# Side-chain preferences of a minibinder against HmoB

Target, the bacterial heme-degrading monooxygenase HmoB: MKASQAIWPSFVGEPMVGSMHVVISQFVVANDMEEEVRQAFRDRPHLVDDAPGFVRMEVVCPVEEPAKFWLMTYWEDAESFQSWHRSHKYQDSHMGIPKGLKLVPGQNKIFQFNHICS

Starting design, a 71-residue minibinder: SESYLSEEEIEAVARIMRREPNWETAERPIRRYLARRGKPRLLQALISGQFLFDLGASPEDVLRALFADPQ

This is the structural model for those sequences.
């Protein structure tokens, strides 16, 4: 139990009533395959769209850091994200990840936010 | 090194992920395997890369992107 909780991102603050929960998942491409990754996300099968409480996903790169990807996801509440993150199912596919892709070790991160306004 | 997995280790972890298709049941056996290989920290990196599966990727492809030695 403790080891399980230590490796899972958790929401330790109090959720704001009636507001969405925003999560940014970050990774960094190591081998100059940024455009292939951009195209893979444009063509993705949208598997997360079926998760209860998922609202939407936007994929961005910082203008000055094109190898860095932020997957911005919007959830009805933190519990919806946590449930999906622990119970995520994957679908076997030959064409999902660009062949030969390498990511920079240690740069996979999760950031969590309360959504305030649009 | 402790930042990478060999192809044998990638295939072993992928076998666990295919047997246990969600993290609620896959996490413990993967943690045990990685600890035995002296690489317990790689579990967090794998879990933090979970959105890569939204590409429709196989466990092997995700593990290679994260952990295959580029050398």
């Amino acid at each position: 139990m403790k080891a399980s909780q230590a490796i899972w991102p958790s929401f330790v603050g109090e959720p704001m009533v009636g507001s969405m929960h925003v999560v940014i998942s970050q990774f960094v491409v190591a081998n100059d395959m940024e455009e292939e990754v951009r195209q893979a996300f444009r063509d993705r099968p949208h598997l997360v769209d079926d998760a209860p409480g998922f609202v939407r996903m936007e994929v961005v790169c910082p203008v000055e850091e094109p190898a860095k990807f932020w997957l911005m996801t919007y959830w009805e509440d933190a519990e919806s994200f946590q449930s999906w993150h622990r119970s995520h199912k994957y679908q076997d596919s030959h064409m999902g990840i660009p062949k030969g892709l390498k990511l920079v070790p240690g740069q996979n991160k999760i950031f969590q936010f309360n959504h305030i306004c649009s | 090194s402790e930042s990478y997995l060999s192809e044998e280790e990638i295939e072993a972890v992928a076998r666990i992920m295919r047997r246990e298709p969600n993290w609620e049941t896959a996490e413990r056996p993967i943690r045990r395997y990685l600890a035995r290989r002296g690489k317990p920290r790689l579990l967090q990196a794998l879990i933090s890369g979970q959105f890569l599966f939204d590409l429709g990727a196989s466990p092997e492809d995700v593990l290679r992107a994260l952990f295959a030695d580029p050398q």

The binder's third helix lies against a largely hydrophobic site lined by target Phe27, Phe41, Leu71, Phe81 and Trp84. Around it, the binder meets target segments Arg44 to Val48, His85 to Ile97 and Leu101 to Asn108. All structures and binding effects described here are computed, not measured. Each mutant is compared with the current lead, initially the starting design.

## Helices 3 and 4 and the surrounding target loops

Binder Ala65, in helix 4, rests against target Ile97, Leu101 and Leu103 and shares a backbone hydrogen bond with Leu103. Bearing the A65D substitution, the binder is predicted to bind far less strongly. The mutant cannot be placed reliably on the target, so its contacts are unknown. A carboxylate would probably be costly to bury among these aliphatic side chains.

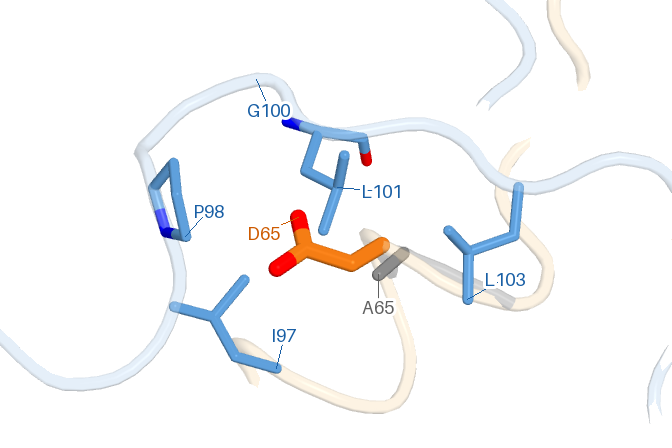
A65D overlaid on the earlier design's pose, with the old side chain gray, the new one orange, and target residues including Ile97, Leu101 and Leu103 blue. These views use one predicted model apiece and draw its polar contacts as dashes; the text follows the consensus of the predictions, so the two can differ.

Binder Asp54, in helix 3, forms a salt bridge with target Arg44, touches His46, Leu47 and Val48, and hydrogen-bonds to the backbone of Leu47 and Val48. Introduced into the binder, D54G gives a predicted affinity that is roughly conserved, and the starting design stays. Glycine only grazes target Leu47, suggesting that aspartate's polar bonds do little more than repay the cost of removing its water.

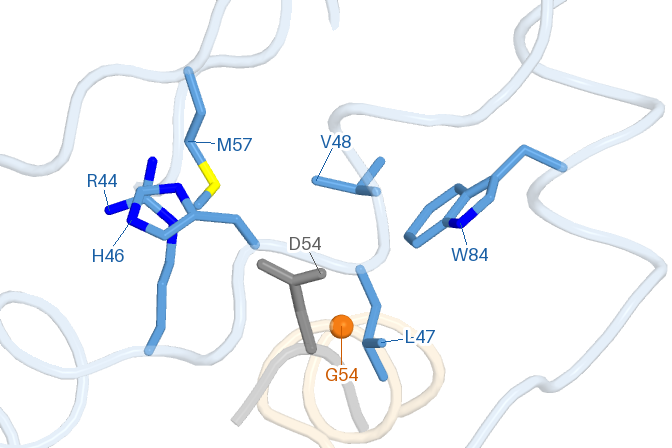
D54G beside target Arg44, His46, Leu47 and Val48.

Binder Ala45, also in helix 3, hardly reaches target Asn108. When the binder is modified through A45E, its computed affinity rises sharply, and this mutant becomes the current lead. Glutamate lies against target Gly106 and Asn108, hydrogen-bonding to Asn108 and the Gly106 backbone, while binder Ser48 gains contacts with target Asn108 and Lys109. The longer side chain appears to span a gap to polar groups that alanine cannot engage.

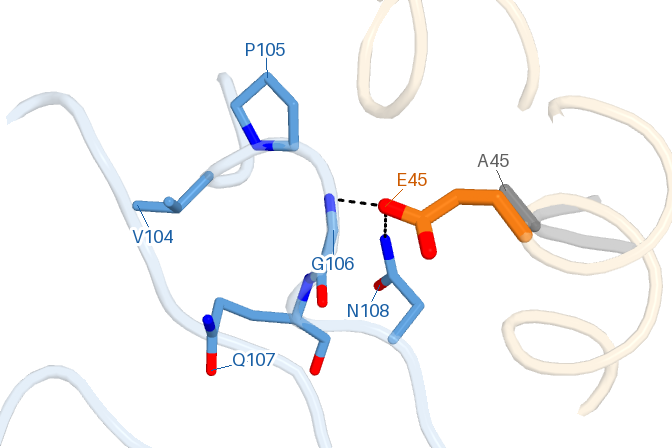
A45E at the target loop from Val104 to Asn108.

E45K reverses the charge of the binder glutamate that bonds to target Gly106 and Asn108. Predicted binding is far down against the current lead. Lysine still touches Gly106 but makes none of those hydrogen bonds, and binder Gln50 loses its bonds to target His85. The loop probably calls for a hydrogen-bond acceptor, which the lysine side chain cannot supply.

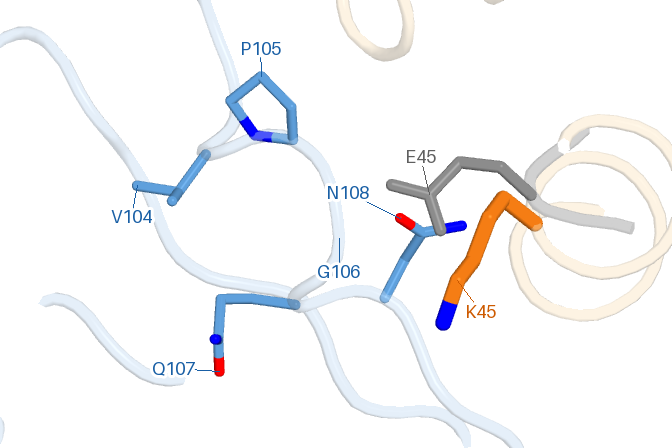
E45K with target Gly106, Gln107 and Asn108.

In the current lead, which carries A45E, binder Asp54 simply leans on target Val48. Bearing the D54E substitution, the binder is expected to bind more strongly, and the change is carried forward. Glutamate hydrogen-bonds to the backbone of target Leu47 and Val48 and sits against both residues and Trp84. The extra methylene plausibly lets the carboxylate reach that backbone more comfortably.

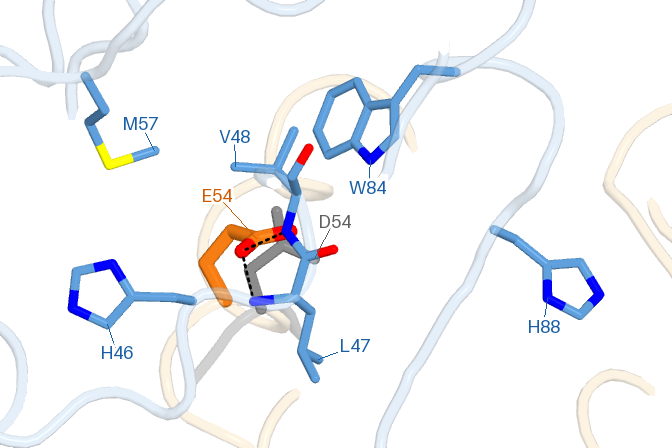
D54E among target Leu47, Val48 and Trp84.

Next door, binder Phe53 lies against target Tyr90. Introduced into the binder, F53L gives a modelled affinity that is compromised. Leucine touches target His88 and Tyr90, but binder Gln50 loses contact with target Trp84, and binder Phe51 with target Thr73. A flat ring may suit these aromatic neighbours better than a branched chain does.

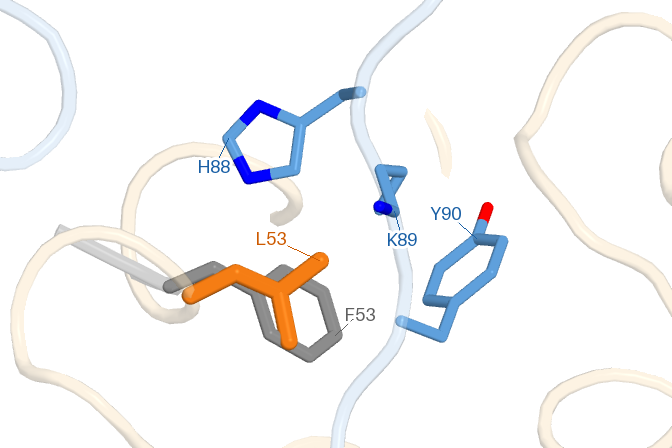
F53L next to target His88, Lys89 and Tyr90.

Binder Ala68, in the tail after helix 4, brushes target Lys102. With the binder modified through A68Y, its predicted affinity holds steady, and alanine is retained. Tyrosine meets target Lys102 and Leu103 and hydrogen-bonds to the Leu103 backbone. Binder Ser3 and Tyr4 meanwhile lose contact with target Pro105, so gains and losses may cancel.

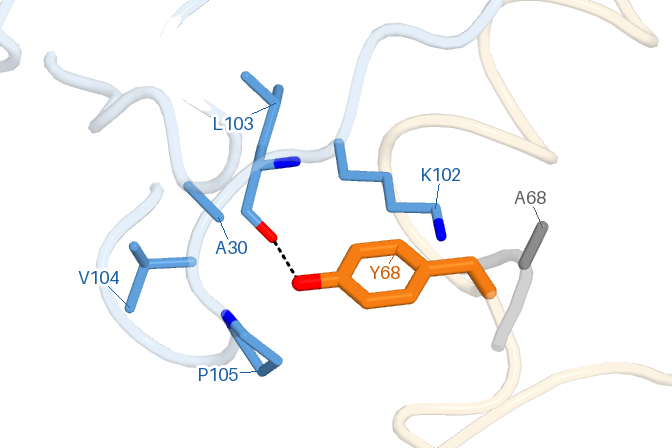
A68Y along target Lys102, Leu103, Val104 and Pro105.

E54Y puts an aromatic ring in place of the binder carboxylate that holds the backbone of target Leu47 and Val48. Computed binding is down relative to the current lead. Tyrosine reaches target Val48, Met57, Thr73 and Trp84 but gives up the backbone hydrogen bonds. The added packing apparently cannot replace a well-placed glutamate.

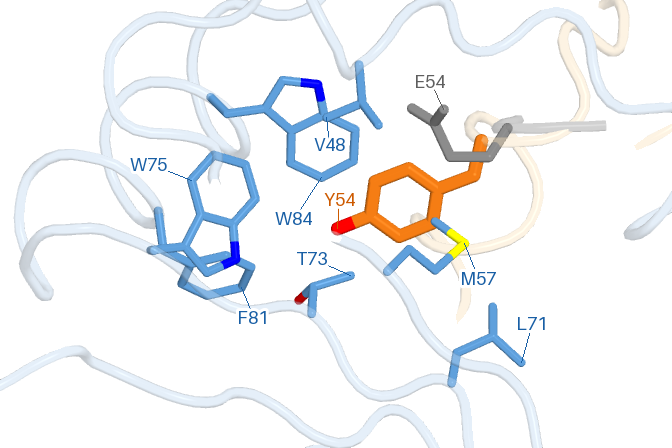
E54Y among target Val48, Met57, Thr73 and Trp84.

Binder Glu45 now touches target Gly106 and hydrogen-bonds to Asn108. Bearing the E45T substitution, the binder is predicted to bind less strongly. Threonine rests on target Asn108 without the hydrogen bond. Although polar, it is probably too short to engage the loop as glutamate does, and its branching is less suited to a helix.

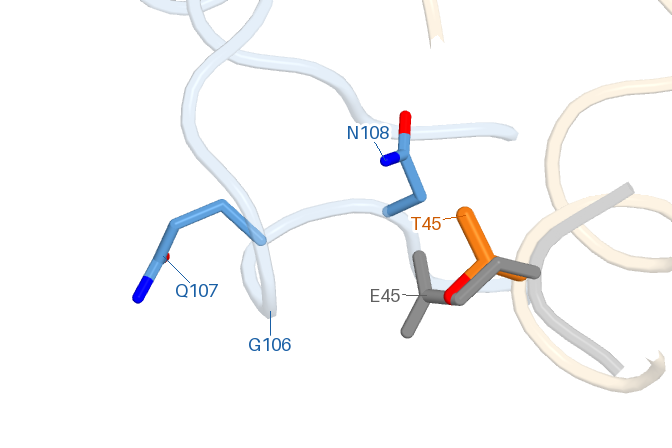
E45T facing target Gly106, Gln107 and Asn108.

Binder Leu66, in helix 4, makes only glancing contact with target Leu103 and Asn108. Introduced into the binder, L66I gives a predicted affinity that is improved, and it joins A45E/D54E in the current lead. Isoleucine merely skims target Lys102, Leu103 and Asn108, so its own contacts do not explain the gain. The effect may be indirect, since binder Glu45 trades its bond to the target Asn108 side chain for backbone-mediated bonds with Gln107 and Asn108.

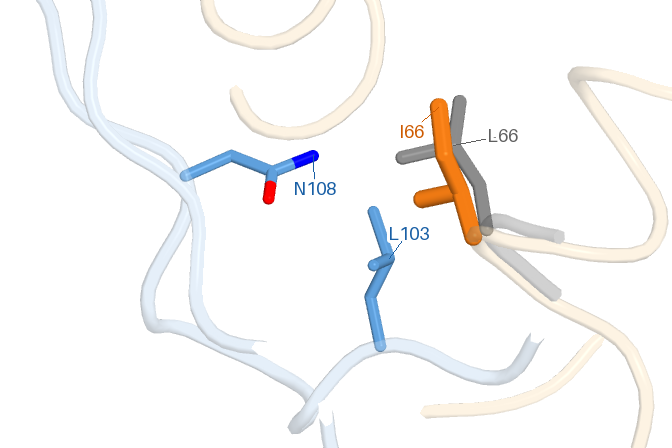
L66I near target Leu103 and Asn108.

## The rim of the interface

Binder Pro21, in the loop after helix 1, sits at the fringe of target His88 and Lys89. When the binder is modified through P21E, its expected affinity stays level, and proline is kept. Glutamate only brushes target Lys89 and forms no salt bridge, so a nearby opposite charge seems insufficient by itself.

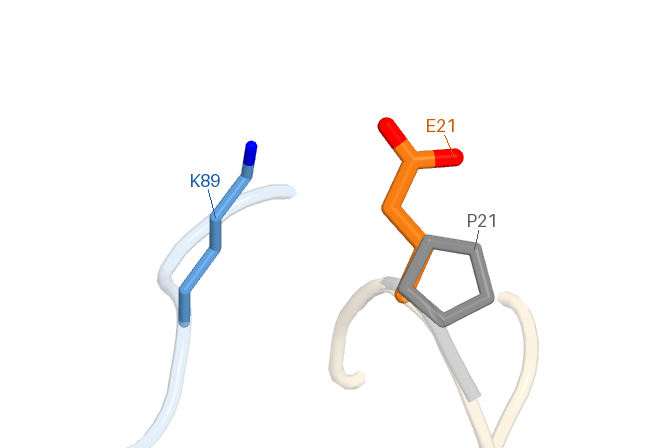
P21E near target Lys89.

R18K shortens the basic side chain in binder helix 1 that forms a salt bridge with target Asp92. Modelled binding is flat against the current lead, which stands. Lysine keeps contact with Asp92 but loses the salt bridge. That pairing is probably worth little, as is common where water competes for charged groups.

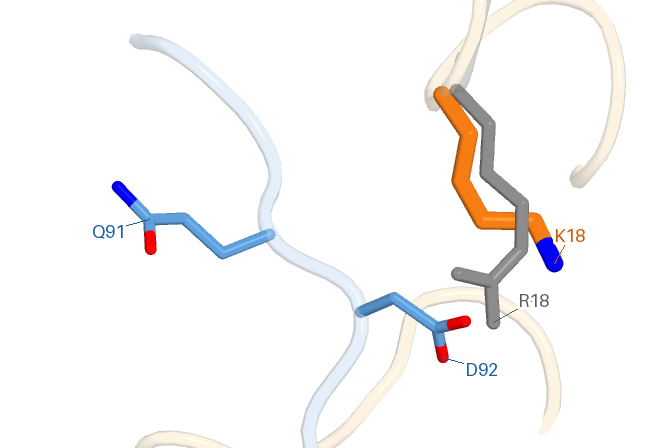
R18K beside target Gln91 and Asp92.

In the current lead, the backbone of binder Ala68 hydrogen-bonds to target Lys102. Bearing the A68G substitution, the binder is predicted to bind with essentially unchanged strength, and the change is set aside. Glycine keeps only a faint contact with Lys102. Together with the tyrosine mutant, this suggests that side-chain size matters little here.

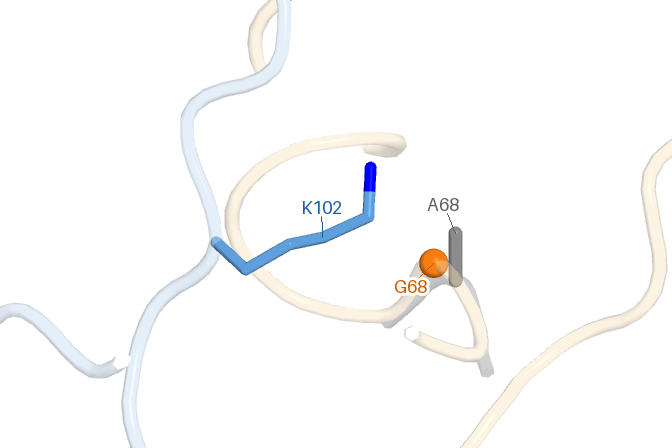
A68G beside target Lys102.

Binder Glu24, in helix 2, touches target Arg86, and their backbones share a hydrogen bond. Introduced into the binder, E24G gives a computed affinity that is conserved, leaving the current lead in place. The packing goes but the backbone bond survives, and that is likely the useful part of the contact.

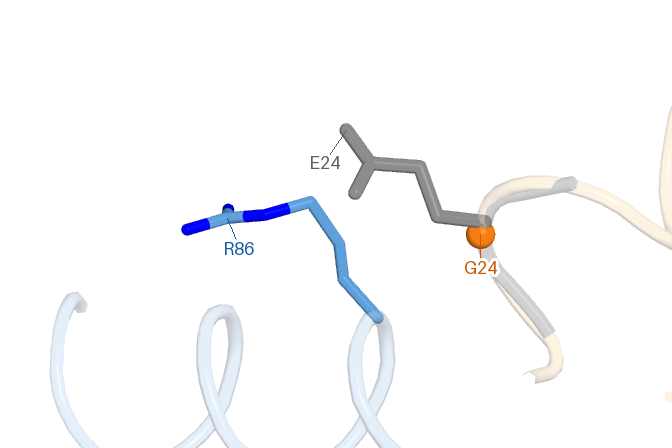
E24G with target Arg86.

Binder Gly56, in the turn after helix 3, lies loosely among target Pro45, Leu47, Gln91, Ser93 and Met95. With the binder modified through G56A, its predicted affinity holds steady, and glycine remains. Alanine meets target Pro45, and its backbone bonds to Ser93. These gains may be offset by the lost backbone bond between binder Ala57 and target Met95.

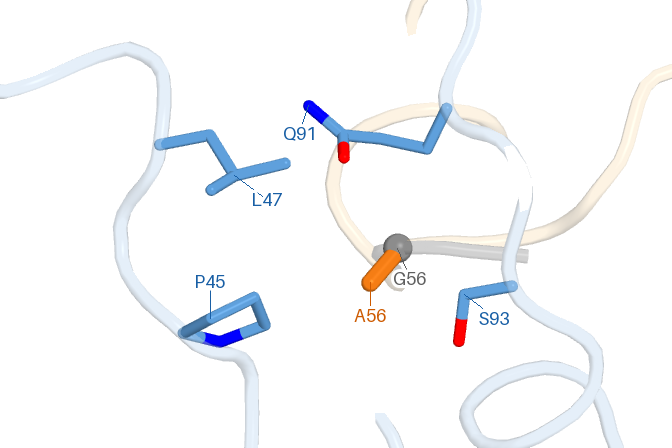
G56A among target Pro45, Leu47, Gln91 and Ser93.

## Contacts with target Pro105 and Tyr90

S3R places a long, charged side chain near the binder's N-terminus, where serine rests on target Pro105. Expected binding is flat against the current lead, and the substitution is not adopted. Arginine rests on the same proline and finds no charged partner, which probably explains why it adds nothing.

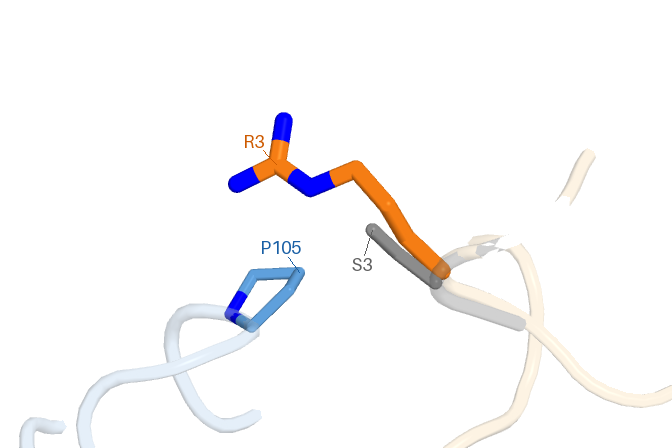
S3R against target Pro105.

Binder Phe53 now contacts both His88 and Tyr90 of the target. Bearing the F53W substitution, the binder is predicted to bind far less strongly. Tryptophan keeps both neighbours, but binder Trp23 loses its hold on target His85, and binder Glu45 its bond to the target Gln107 backbone. The larger ring may shift the binder on the site. Since leucine also fares worse than phenylalanine, both size and shape seem to matter.

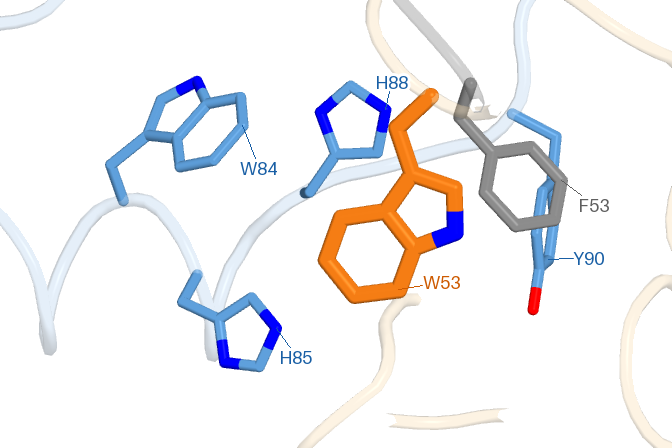
F53W with target Trp84, His85, His88 and Tyr90.

Binder Tyr4, in the N-terminal loop, lies against target Pro105. Introduced into the binder, Y4G gives a modelled affinity that is reduced. Glycine has no lasting contact with the target, and binder Ser3 also comes away from Pro105. Aromatic rings pack well on proline, so tyrosine probably anchors a segment that glycine leaves more mobile.

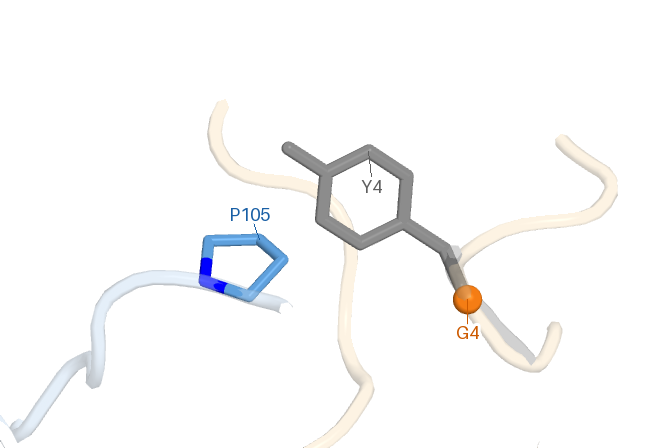
Y4G near target Pro105.

## The whole interface

The best design in the series is A45E/D54E/L66I, which has a confidently modelled interface and is predicted to bind far better than the starting design.

Its sequence: SESYLSEEEIEAVARIMRREPNWETAERPIRRYLARRGKPRLLQELISGQFLFELGASPEDVLRAIFADPQ

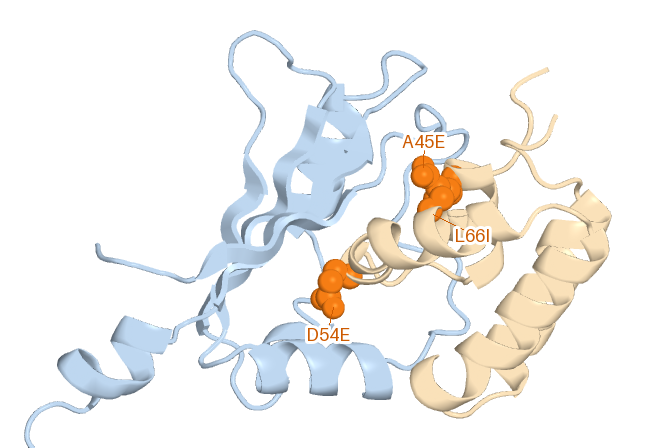
The whole final complex, with the target pale blue, the binder pale orange and the A45E/D54E/L66I side chains as orange spheres.

The predictions favor a binder whose third helix combines a hydrophobic centre with long hydrogen-bond acceptors. Binder Phe51, Leu52 and Leu55 supply that centre, against target residues including Phe27, Phe41, Phe81 and Trp84, although no mutant tests them. Glutamate is preferred at binder position 45, facing target Gly106 to Asn108, and at position 54, facing the backbone of target Leu47 and Val48.

Elsewhere on the binder, the predictions favor phenylalanine at 53 against target His88 and Tyr90, tyrosine at 4 against target Pro105, a small nonpolar alanine at 65, and isoleucine over leucine at 66. Binder positions 3, 18, 21, 24, 56 and 68 tolerate the substitutions tried without a clear benefit.

The changes to avoid, by these predictions, are above all aspartate at 65, lysine at 45 and tryptophan at 53, followed by threonine at 45, leucine at 53, tyrosine at 54 and glycine at 4. Extra bulk alone brings no predicted gain in this series: a side chain needs the length, shape and chemistry that its part of the target can use.